# Tuning a minibinder against an Rrf2 family regulator

The target, a bacterial Rrf2 family transcriptional regulator: MHLTRFSDISLRALMLLSSTDGGRVSTAELARRLHVSRDHLMKSLQALADLGLVEGTRGRGGGFTLAEGGAGMRLGTLVRALEPNVALAECFLPASTCPLTGHCRLAGALEDAAEAFFAALDRHTIADLRPESRTLVQLGGNRVGPHH

The starting minibinder, 94 residues long: MLKRKDVDIKKGRRATVYYTEDGDVAPVEFIVNGTKVVLDARPERDPRDPNIEYVDMYFEVNGRRYFLDIWAWTKDGEIKALVIVIVLVYYRRR

Predicted starting complex, target first:
């Protein structure tokens, strides 16, 4: 199974935004951290904004933030939204010309594999992909002290 | 109170989803390709975050199998974020 580059960039952008404790990250910083062109990144950020998962602010000091509560979205939900036609074979597609569409044992096996793929992703949320908080606290936690 | 959200399913197909802000007991209603579908879609609460509720279920309309995926985040009794995804699982021809 191979996710599109578009989905990969989108997932990585969300991981970075999730790890930035509610803070805004500029498009330039995201592109730098992800090693992608600004054009590819902006396509992903726009799609994520259209889903309501990120919010953009224009101008100097602008950038993107993860929408409130968005870190709790399951990965399977996200991948379904980004790749609504994740077909393992052409017979799953609406334009299929396969005469066995709907009756093929191979199609049934591939459907089961796709369901297992999304079930595995749904065991994780965007938040689960962040570095563990105790790793950050163990390394000093000096960015934000929990108690003062 | 019952709220409404329209969702594009691709290739000019649409669904209209009705839901409550509390999410637990109202049926979820769709219009998919002109067919009204009523699902007893009871949200499940995320065990790790009580503010997160979701629905994931399969349904069929006119020989097509779909997956409904709803994710909602509620804080202080108000829905703050809501994502509704309806995808075609497979297409049965003729």
């Amino acid at each position: 199974m191979h996710l599109t580059r578009f989905s990969d960039i989108s997932l990585r952008a969300l991981m970075l935004l999730s790890s930035t404790d509610g803070g805004r990250v500029s498009t330039a910083e995201l592109a730098r951290r992800l090693h992608v062109s600004r054009d590819h990144l902006m396509k992903s950020l726009q799609a994520l904004a259209d889903l309501g998962l990120v919010e953009g602010t224009r101008g100097r000091g602008g950038g993107f933030t993860l929408a409130e509560g968005g870190a709790g979205m399951r990965l399977g939900t996200l991948v379904r939204a980004l790749e609504p036609n994740v077909a393992l074979a052409e017979c799953f597609l609406p334009a299929s010309t396969c005469p066995l569409t709907g009756h093929c044992r191979l199609a049934g096996a591939l459907e089961d594999a796709a369901e297992a793929f999304f079930a595995a992703l749904d065991r994780h949320t965007i938040a689960d992909l962040r570095p563990e908080s105790r790793t950050l606290v163990q390394l000093g936690g000096n960015r934000v002290g929990p108690h003062h | 109170m019952l709220k409404r959200k329209d969702v594009d399913i691709k290739k000019g197909r649409r669904a209209t989803v009705y839901y409550t802000e509390d999410g637990d007991v109202a049926p979820v209603e769709f219009i998919v390709n002109g067919t009204k579908v009523v699902l007893d879609a009871r949200p499940e609460r995320d065990p790790r975050d009580p503010n997160i509720e979701y629905v994931d279920m399969y349904f069929e309309v006119n020989g097509r199998r779909y997956f409904l995926d709803i994710w909602a985040w509620t804080k202080d009794g108000e829905i703050k974020a809501l994502v509704i995804v309806i995808v075609l699982v497979y297409y049965r021809r003729r």

The site is largely helical. The target's Arg74, Thr77, Arg80 and Asp122 form a polar patch, flanked by the stretch from Ala67 to Met73, by Pro84 and by Glu111 and Glu115. The binder meets it mainly with three strands.

Every structure and binding outcome here comes from computation rather than measurement. Each mutant makes replacements in the running best binder, initially the starting design, and these carry forward only if the mutant becomes the new running best.

## Mutant 1

Would you expect serine in place of Asp69 and tyrosine in place of Trp73 to destabilise the complex?

Prediction: No, it is likely stabilised, and this becomes the running best. Tyrosine keeps tryptophan's contacts with the target's Glu68 and Gly69. Serine gives up salt bridges to target Arg74 and Arg80, but also avoids the like charge of target Asp122. The binder shifts, and its Tyr58 hydrogen-bonds to that Arg80. Neither replacement can be credited alone.

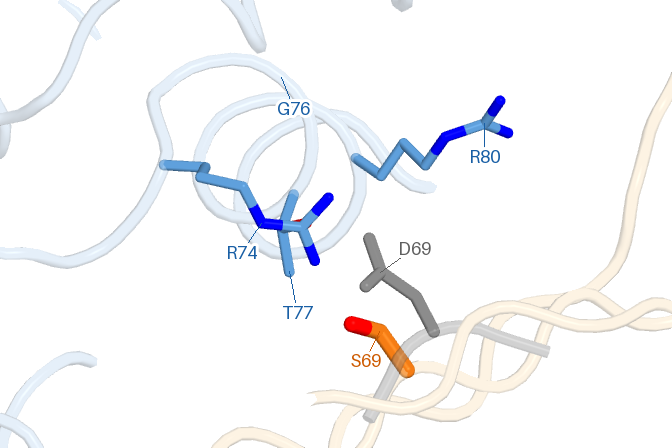
Serine in place of Asp69 near target Arg74, Thr77 and Arg80, with the old side chain gray, the new one orange and target residues blue. Dashes in these pictures mark polar contacts in a single prediction; the text counts only contacts that most of the models share.

## Mutant 2

Do lysine in place of Tyr73, phenylalanine in place of Val83 and methionine in place of Ile84 improve binding?

Prediction: No, binding is far worse, and no reliable arrangement of the complex emerges. The binder's Val83 had nestled against target Leu51, Gly52, Leu53 and Met73, where phenylalanine may not fit. Losing the ring at binder position 73 could also matter.

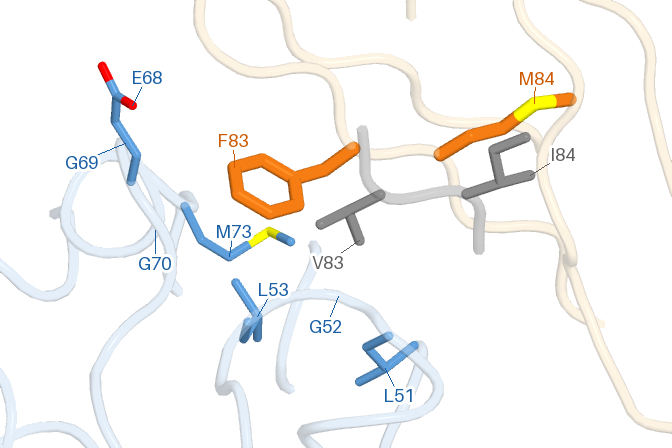
Phenylalanine in place of Val83 and methionine in place of Ile84, with target Leu51, Leu53 and Met73.

## Mutant 3

In your view, do glutamine in place of Arg64 and threonine in place of Ala81 make the binder stick better?

Prediction: Yes, binding improves, giving a new running best. Where alanine only brushed the target, threonine rests against its Ala67 and hydrogen-bonds to its Glu68 backbone, plausibly anchoring the strand. Glutamine stays off the target, while the binder's neighbouring Arg65 gains a salt bridge to target Glu111.

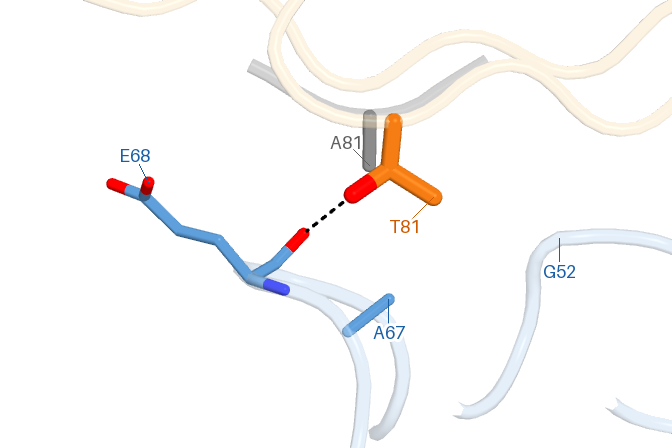
Threonine in place of Ala81, with target Ala67 and Glu68.

## Mutant 4

How do leucine in place of Arg48 and leucine in place of Val85 alter the interaction?

Prediction: It is diminished. The binder's loop loses its salt bridge from Arg48 to target Asp128. Its Leu85 touches target Ala81 as valine did, but the binder moves, perhaps to accommodate the longer side chain.

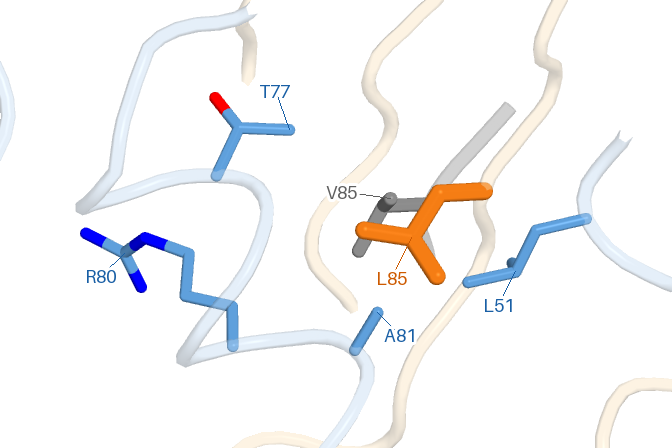
Leucine in place of Val85, with target Thr77, Arg80 and Ala81.

## Mutant 5

Do tryptophan in place of Tyr73 and asparagine in place of Thr81 affect binding?

Prediction: They seem to, weakening it greatly. Tryptophan keeps the ring's contacts. Asparagine still bonds to the target's Glu68 backbone but, lacking threonine's methyl group, leaves target Ala67. The binder also repositions, drawing its Val83 away from target Leu53, so poorer packing may be responsible.

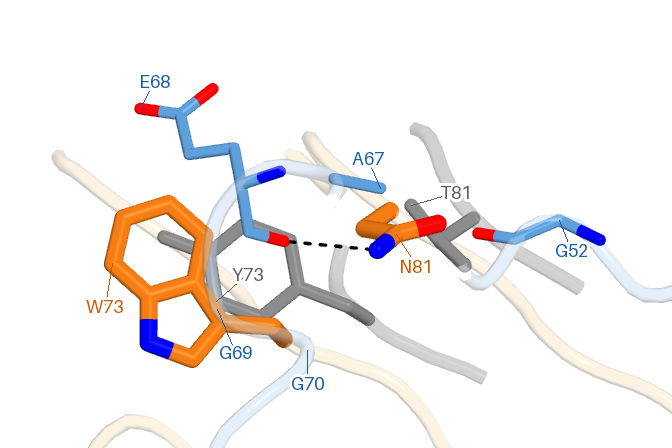
Asparagine in place of Thr81 and tryptophan in place of Tyr73, with target Ala67, Glu68 and Gly69.

## Mutant 6

Would you expect glutamate in place of Lys11, lysine in place of Arg48 and arginine in place of Tyr90 to destabilise the complex?

Prediction: No, stability likely stays about the same, and the running best stands. Binder position 11 is off the interface, and lysine preserves the salt bridge to target Asp128. Arginine only grazes target Phe92, where tyrosine lay against both it and Glu111, yet little seems lost.

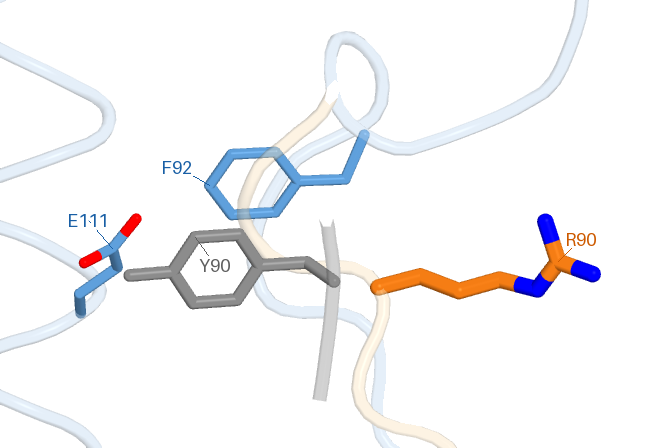
Arginine in place of Tyr90, with target Phe92 and Glu111.

## Mutant 7

Do asparagine in place of Arg65 and leucine in place of Val85 improve binding?

Prediction: No, they make it worse. Short, neutral asparagine loses arginine's salt bridges to target Glu111 and Glu115. Leucine again keeps target Ala81 while the binder shifts. Both mutants carrying this leucine also remove a salt-bridging arginine, so its own cost remains uncertain.

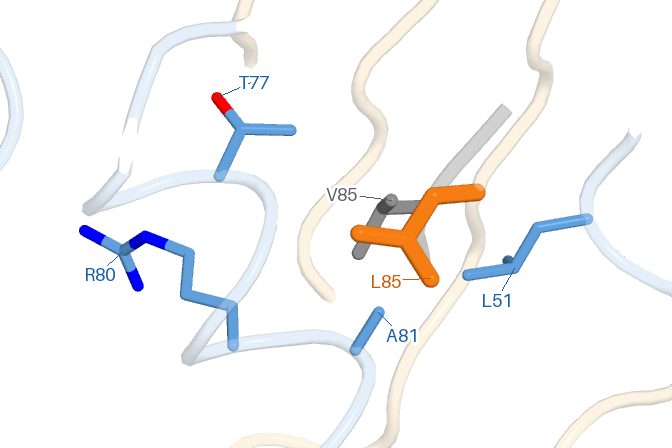
Leucine in place of Val85, beside target Leu51, Arg80 and Ala81.

## Mutant 8

Would you say serine in place of Trp71 and asparagine in place of Tyr73 make the binder stick better?

Prediction: No, binding is much worse. Tryptophan had covered target Gly72 and Met73, a surface serine can hardly reach. Asparagine bonds to the target's Gly69 backbone but leaves Glu68, and the binder is displaced. Glycines expose flat backbone that suits broad rings, so losing both rings probably hurts.

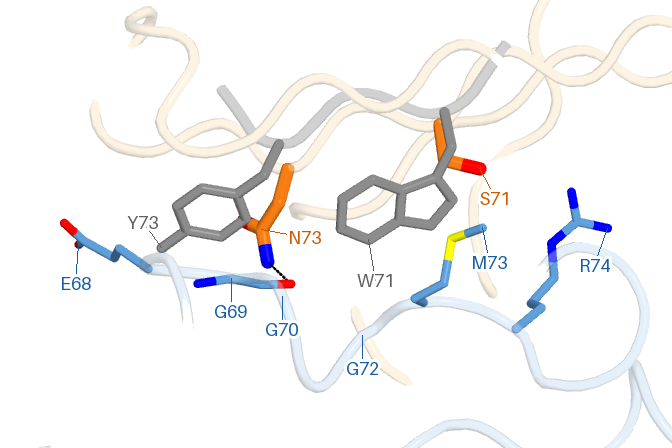
Serine in place of Trp71 and asparagine in place of Tyr73, with target Glu68, Gly69, Gly72 and Met73.

## Mutant 9

How do isoleucine in place of Tyr58, lysine in place of Val83 and methionine in place of Val87 alter the interaction?

Prediction: It is greatly diminished, and the binder cannot be placed with confidence. Lysine would push a charge among target Leu51, Leu53 and Met73, a likely penalty. Isoleucine cannot supply tyrosine's hydrogen bond to target Arg80, and methionine adds length beside target Pro84, so the blame may be shared.

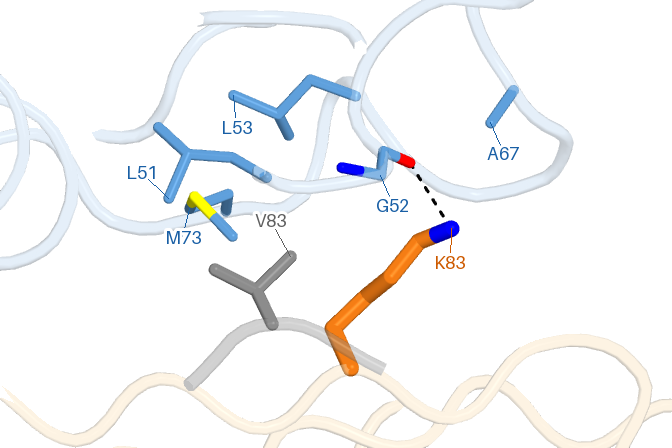
Lysine in place of Val83, with target Leu51, Leu53 and Met73.

## Mutant 10

Do phenylalanine in place of Tyr73 and arginine in place of Tyr90 affect binding?

Prediction: They don't appear to, so the running best stays. Although the binder moves, phenylalanine still lies against target Glu68 and Gly69, suggesting that the ring matters more than its hydroxyl. Arginine gives up the contacts with target Phe92 and Glu111 without evident cost.

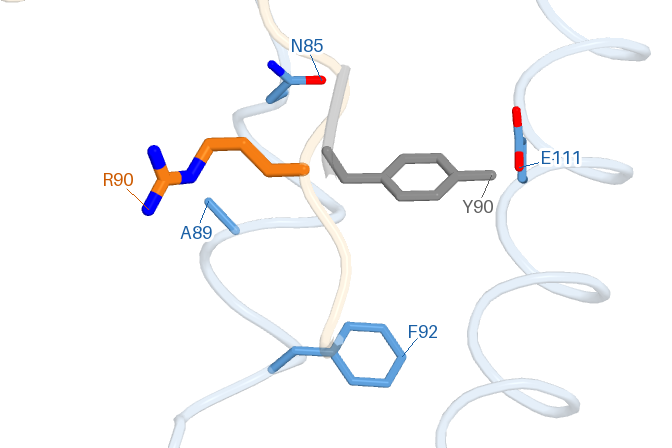
Arginine in place of Tyr90, with target Asn85, Phe92 and Glu111.

## Mutant 11

Would you expect arginine in place of Pro27 and aspartate in place of Ser69 to destabilise the complex?

Prediction: No, it is likely stabilised, and this becomes the running best. The restored aspartate forms salt bridges with target Arg74 and Arg80 and a hydrogen bond with Thr77. The binder resettles, its Trp71 bonding to the target's Gly72 backbone, while its Arg27 makes no lasting contact. Both removing and restoring aspartate have accompanied gains, so the partner replacements or the surroundings probably matter.

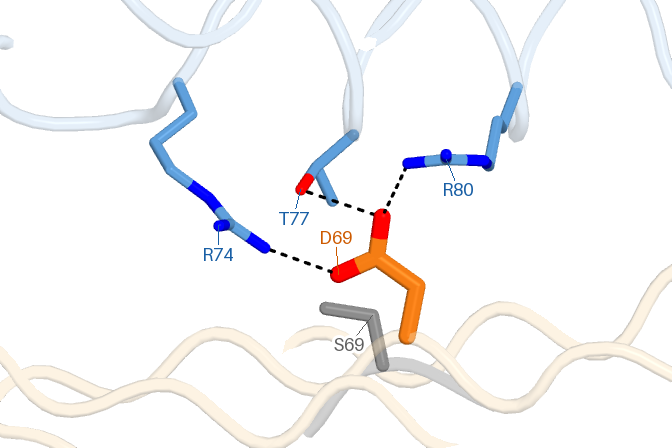
Aspartate in place of Ser69, with target Arg74, Thr77 and Arg80.

## Mutant 12

Do lysine in place of Asp56, asparagine in place of Val87 and arginine in place of Tyr90 improve binding?

Prediction: Yes, and this is the new running best. Lysine trades a salt bridge with target Arg74 for one with Asp122 and hydrogen-bonds to Thr77, despite the positive Arg80 nearby. The binder's Asp69 also lets go of that Arg74. Asparagine reaches the target's Arg80 backbone and rests on Pro84, both of which valine only brushed. Arginine keeps contact with target Phe92 and appeared in two neutral mutants, so the other replacements are likelier contributors.

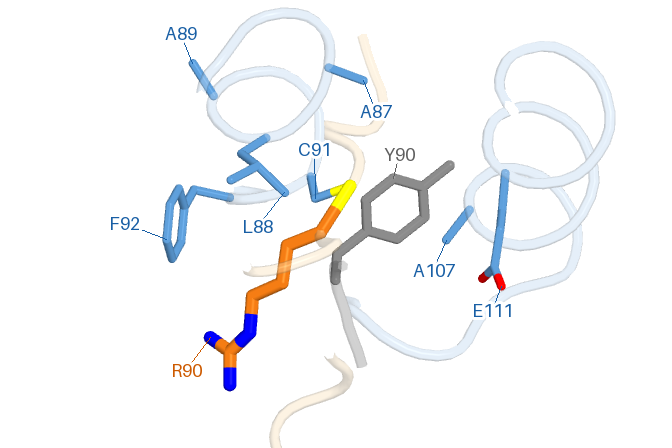
Arginine in place of Tyr90, with target Cys91, Phe92 and Glu111.

## Mutant 13

In your view, do glutamine in place of Lys56 and proline in place of Leu88 make the binder stick better?

Prediction: No, binding stays roughly level, and neither is kept. Glutamine hydrogen-bonds to target Asp122 and loses the bond to Thr77, but sheds the repulsion from Arg80, perhaps an even trade. Proline gives up only a faint contact with target Pro84.

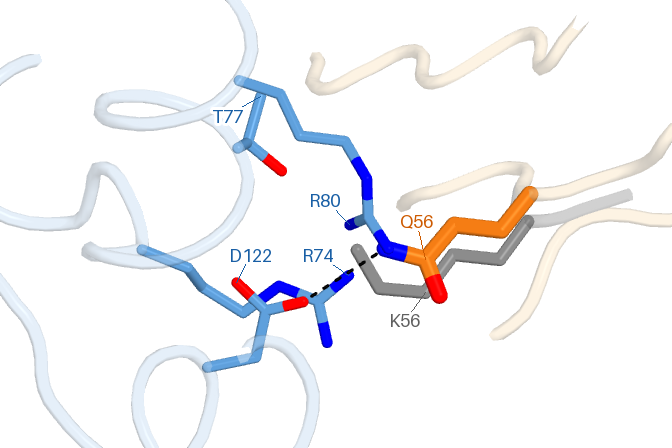
Glutamine in place of Lys56, with target Thr77, Arg80 and Asp122.

## Mutant 14

How do asparagine in place of Tyr73 and phenylalanine in place of Leu88 alter the interaction?

Prediction: It is sharply diminished. Phenylalanine finds target Pro94, but asparagine exchanges the ring's cover of target Glu68 and Gly69 for a backbone hydrogen bond to Glu68. Every mutant lacking a ring at binder position 73 has fared far worse, which implicates that loss without isolating it.

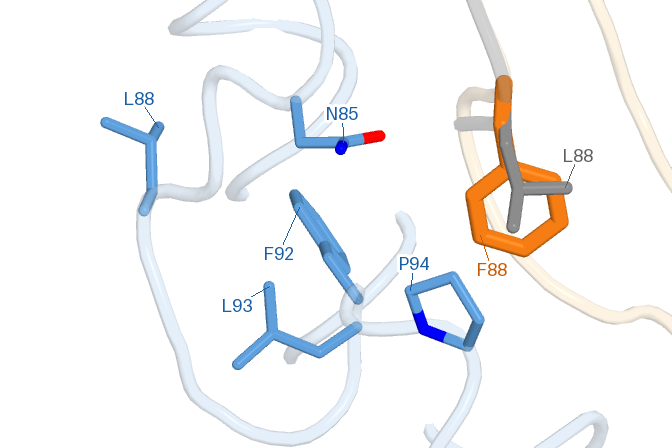
Phenylalanine in place of Leu88, with target Phe92, Leu93 and Pro94.

## Mutant 15

Do lysine in place of Glu78, alanine in place of Thr81 and phenylalanine in place of Arg90 affect binding?

Prediction: They seem to, and binding weakens. Lysine stays clear of the target, and phenylalanine keeps the contact with its Phe92. The likeliest cause is alanine, which cannot make threonine's hydrogen bond to the target's Glu68 backbone. The binder's Trp71 also slips off target Gly72.

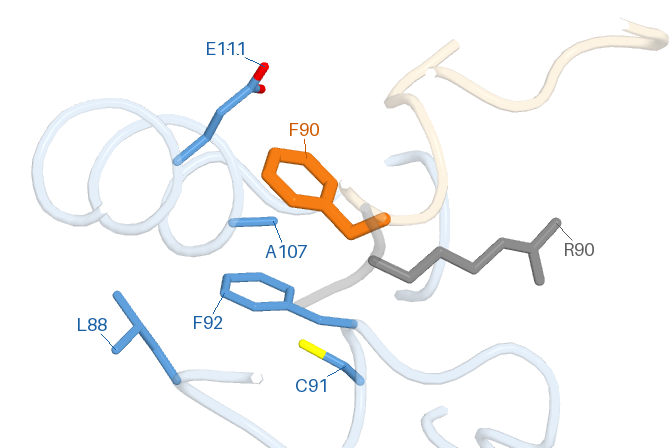
Phenylalanine in place of Arg90, with target Cys91, Phe92 and Glu111.

## Mutant 16

Would you expect asparagine in place of Asp69 and tyrosine in place of Arg92 to destabilise the complex?

Prediction: Yes, it is likely destabilised severely. Asparagine loses the salt bridge to target Arg80 and the hydrogen bond to Thr77. Tyrosine newly meets target Phe92 and Glu111, and the binder shifts. Serine was tolerated at binder position 69 earlier, so the charge may matter more beside the binder's Lys56, or the tyrosine may pull the binder askew.

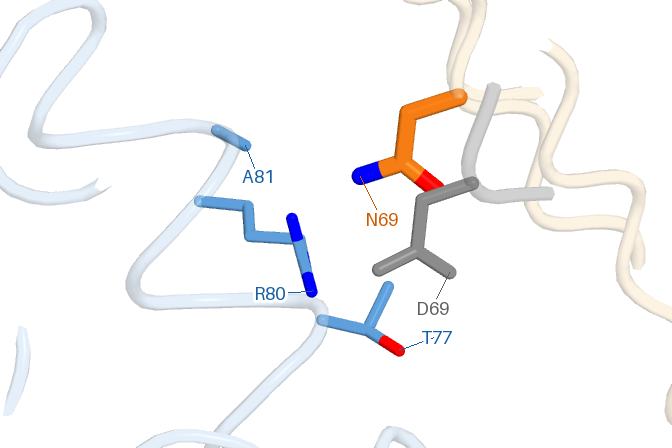
Asparagine in place of Asp69, with target Thr77 and Arg80.

## Mutant 17

Do threonine in place of Val89 and methionine in place of Arg94 improve binding?

Prediction: No, they are roughly neutral and are not kept. Threonine only skims target Glu111, which valine lay against, and the binder's last residue has no persistent contact either way. This edge seems tolerant.

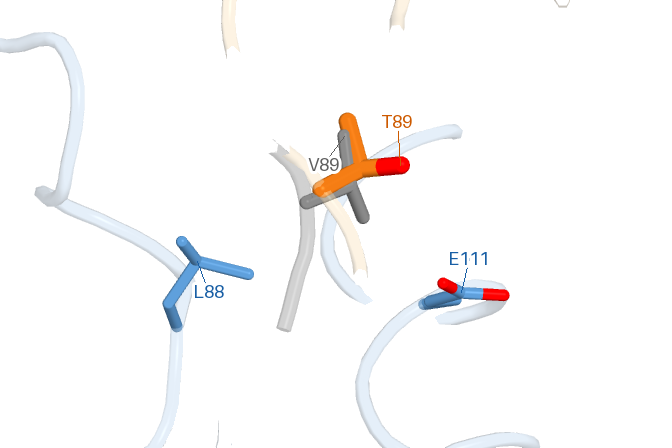
Threonine in place of Val89, with target Leu88 and Glu111.

## What the target wants

The overall best is mutant 12, predicted to bind far better than the start, with a confidently modelled interface: MLKRKDVDIKKGRRATVYYTEDGDVARVEFIVNGTKVVLDARPERDPRDPNIEYVKMYFEVNGQRYFLDIWAYTKDGEIKTLVIVINLVRYRRR

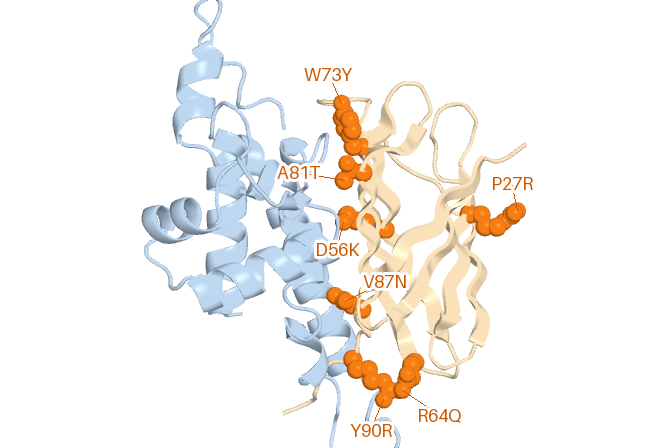
The final complex, with the target pale blue, the binder pale orange and side chains that differ from the start as orange spheres.

The predictions favor aromatic rings over the target's Glu68 to Met73 stretch: tryptophan at binder position 71, and tyrosine or phenylalanine at 73. They favor threonine at 81, bonding to the target's Glu68 backbone, and compact valines at 83 and 85, against target Leu53, Met73 and Ala81.

At the polar patch, the favored binder combines Asp69 facing target Arg80, lysine or glutamine at 56 facing target Asp122, and Asn87 reaching the target's backbone. It keeps Arg65 opposite target Glu111 and a positive residue at 48 opposite target Asp128. Binder positions 89, 90 and 94 look more permissive.

The predictions argue against removing either ring, bulk or charge at binder position 83, leucine at 85, and losing Thr81 or the charges at 48, 65 and, in the final setting, 69. Because replacements always came in groups, each of these preferences is an inference.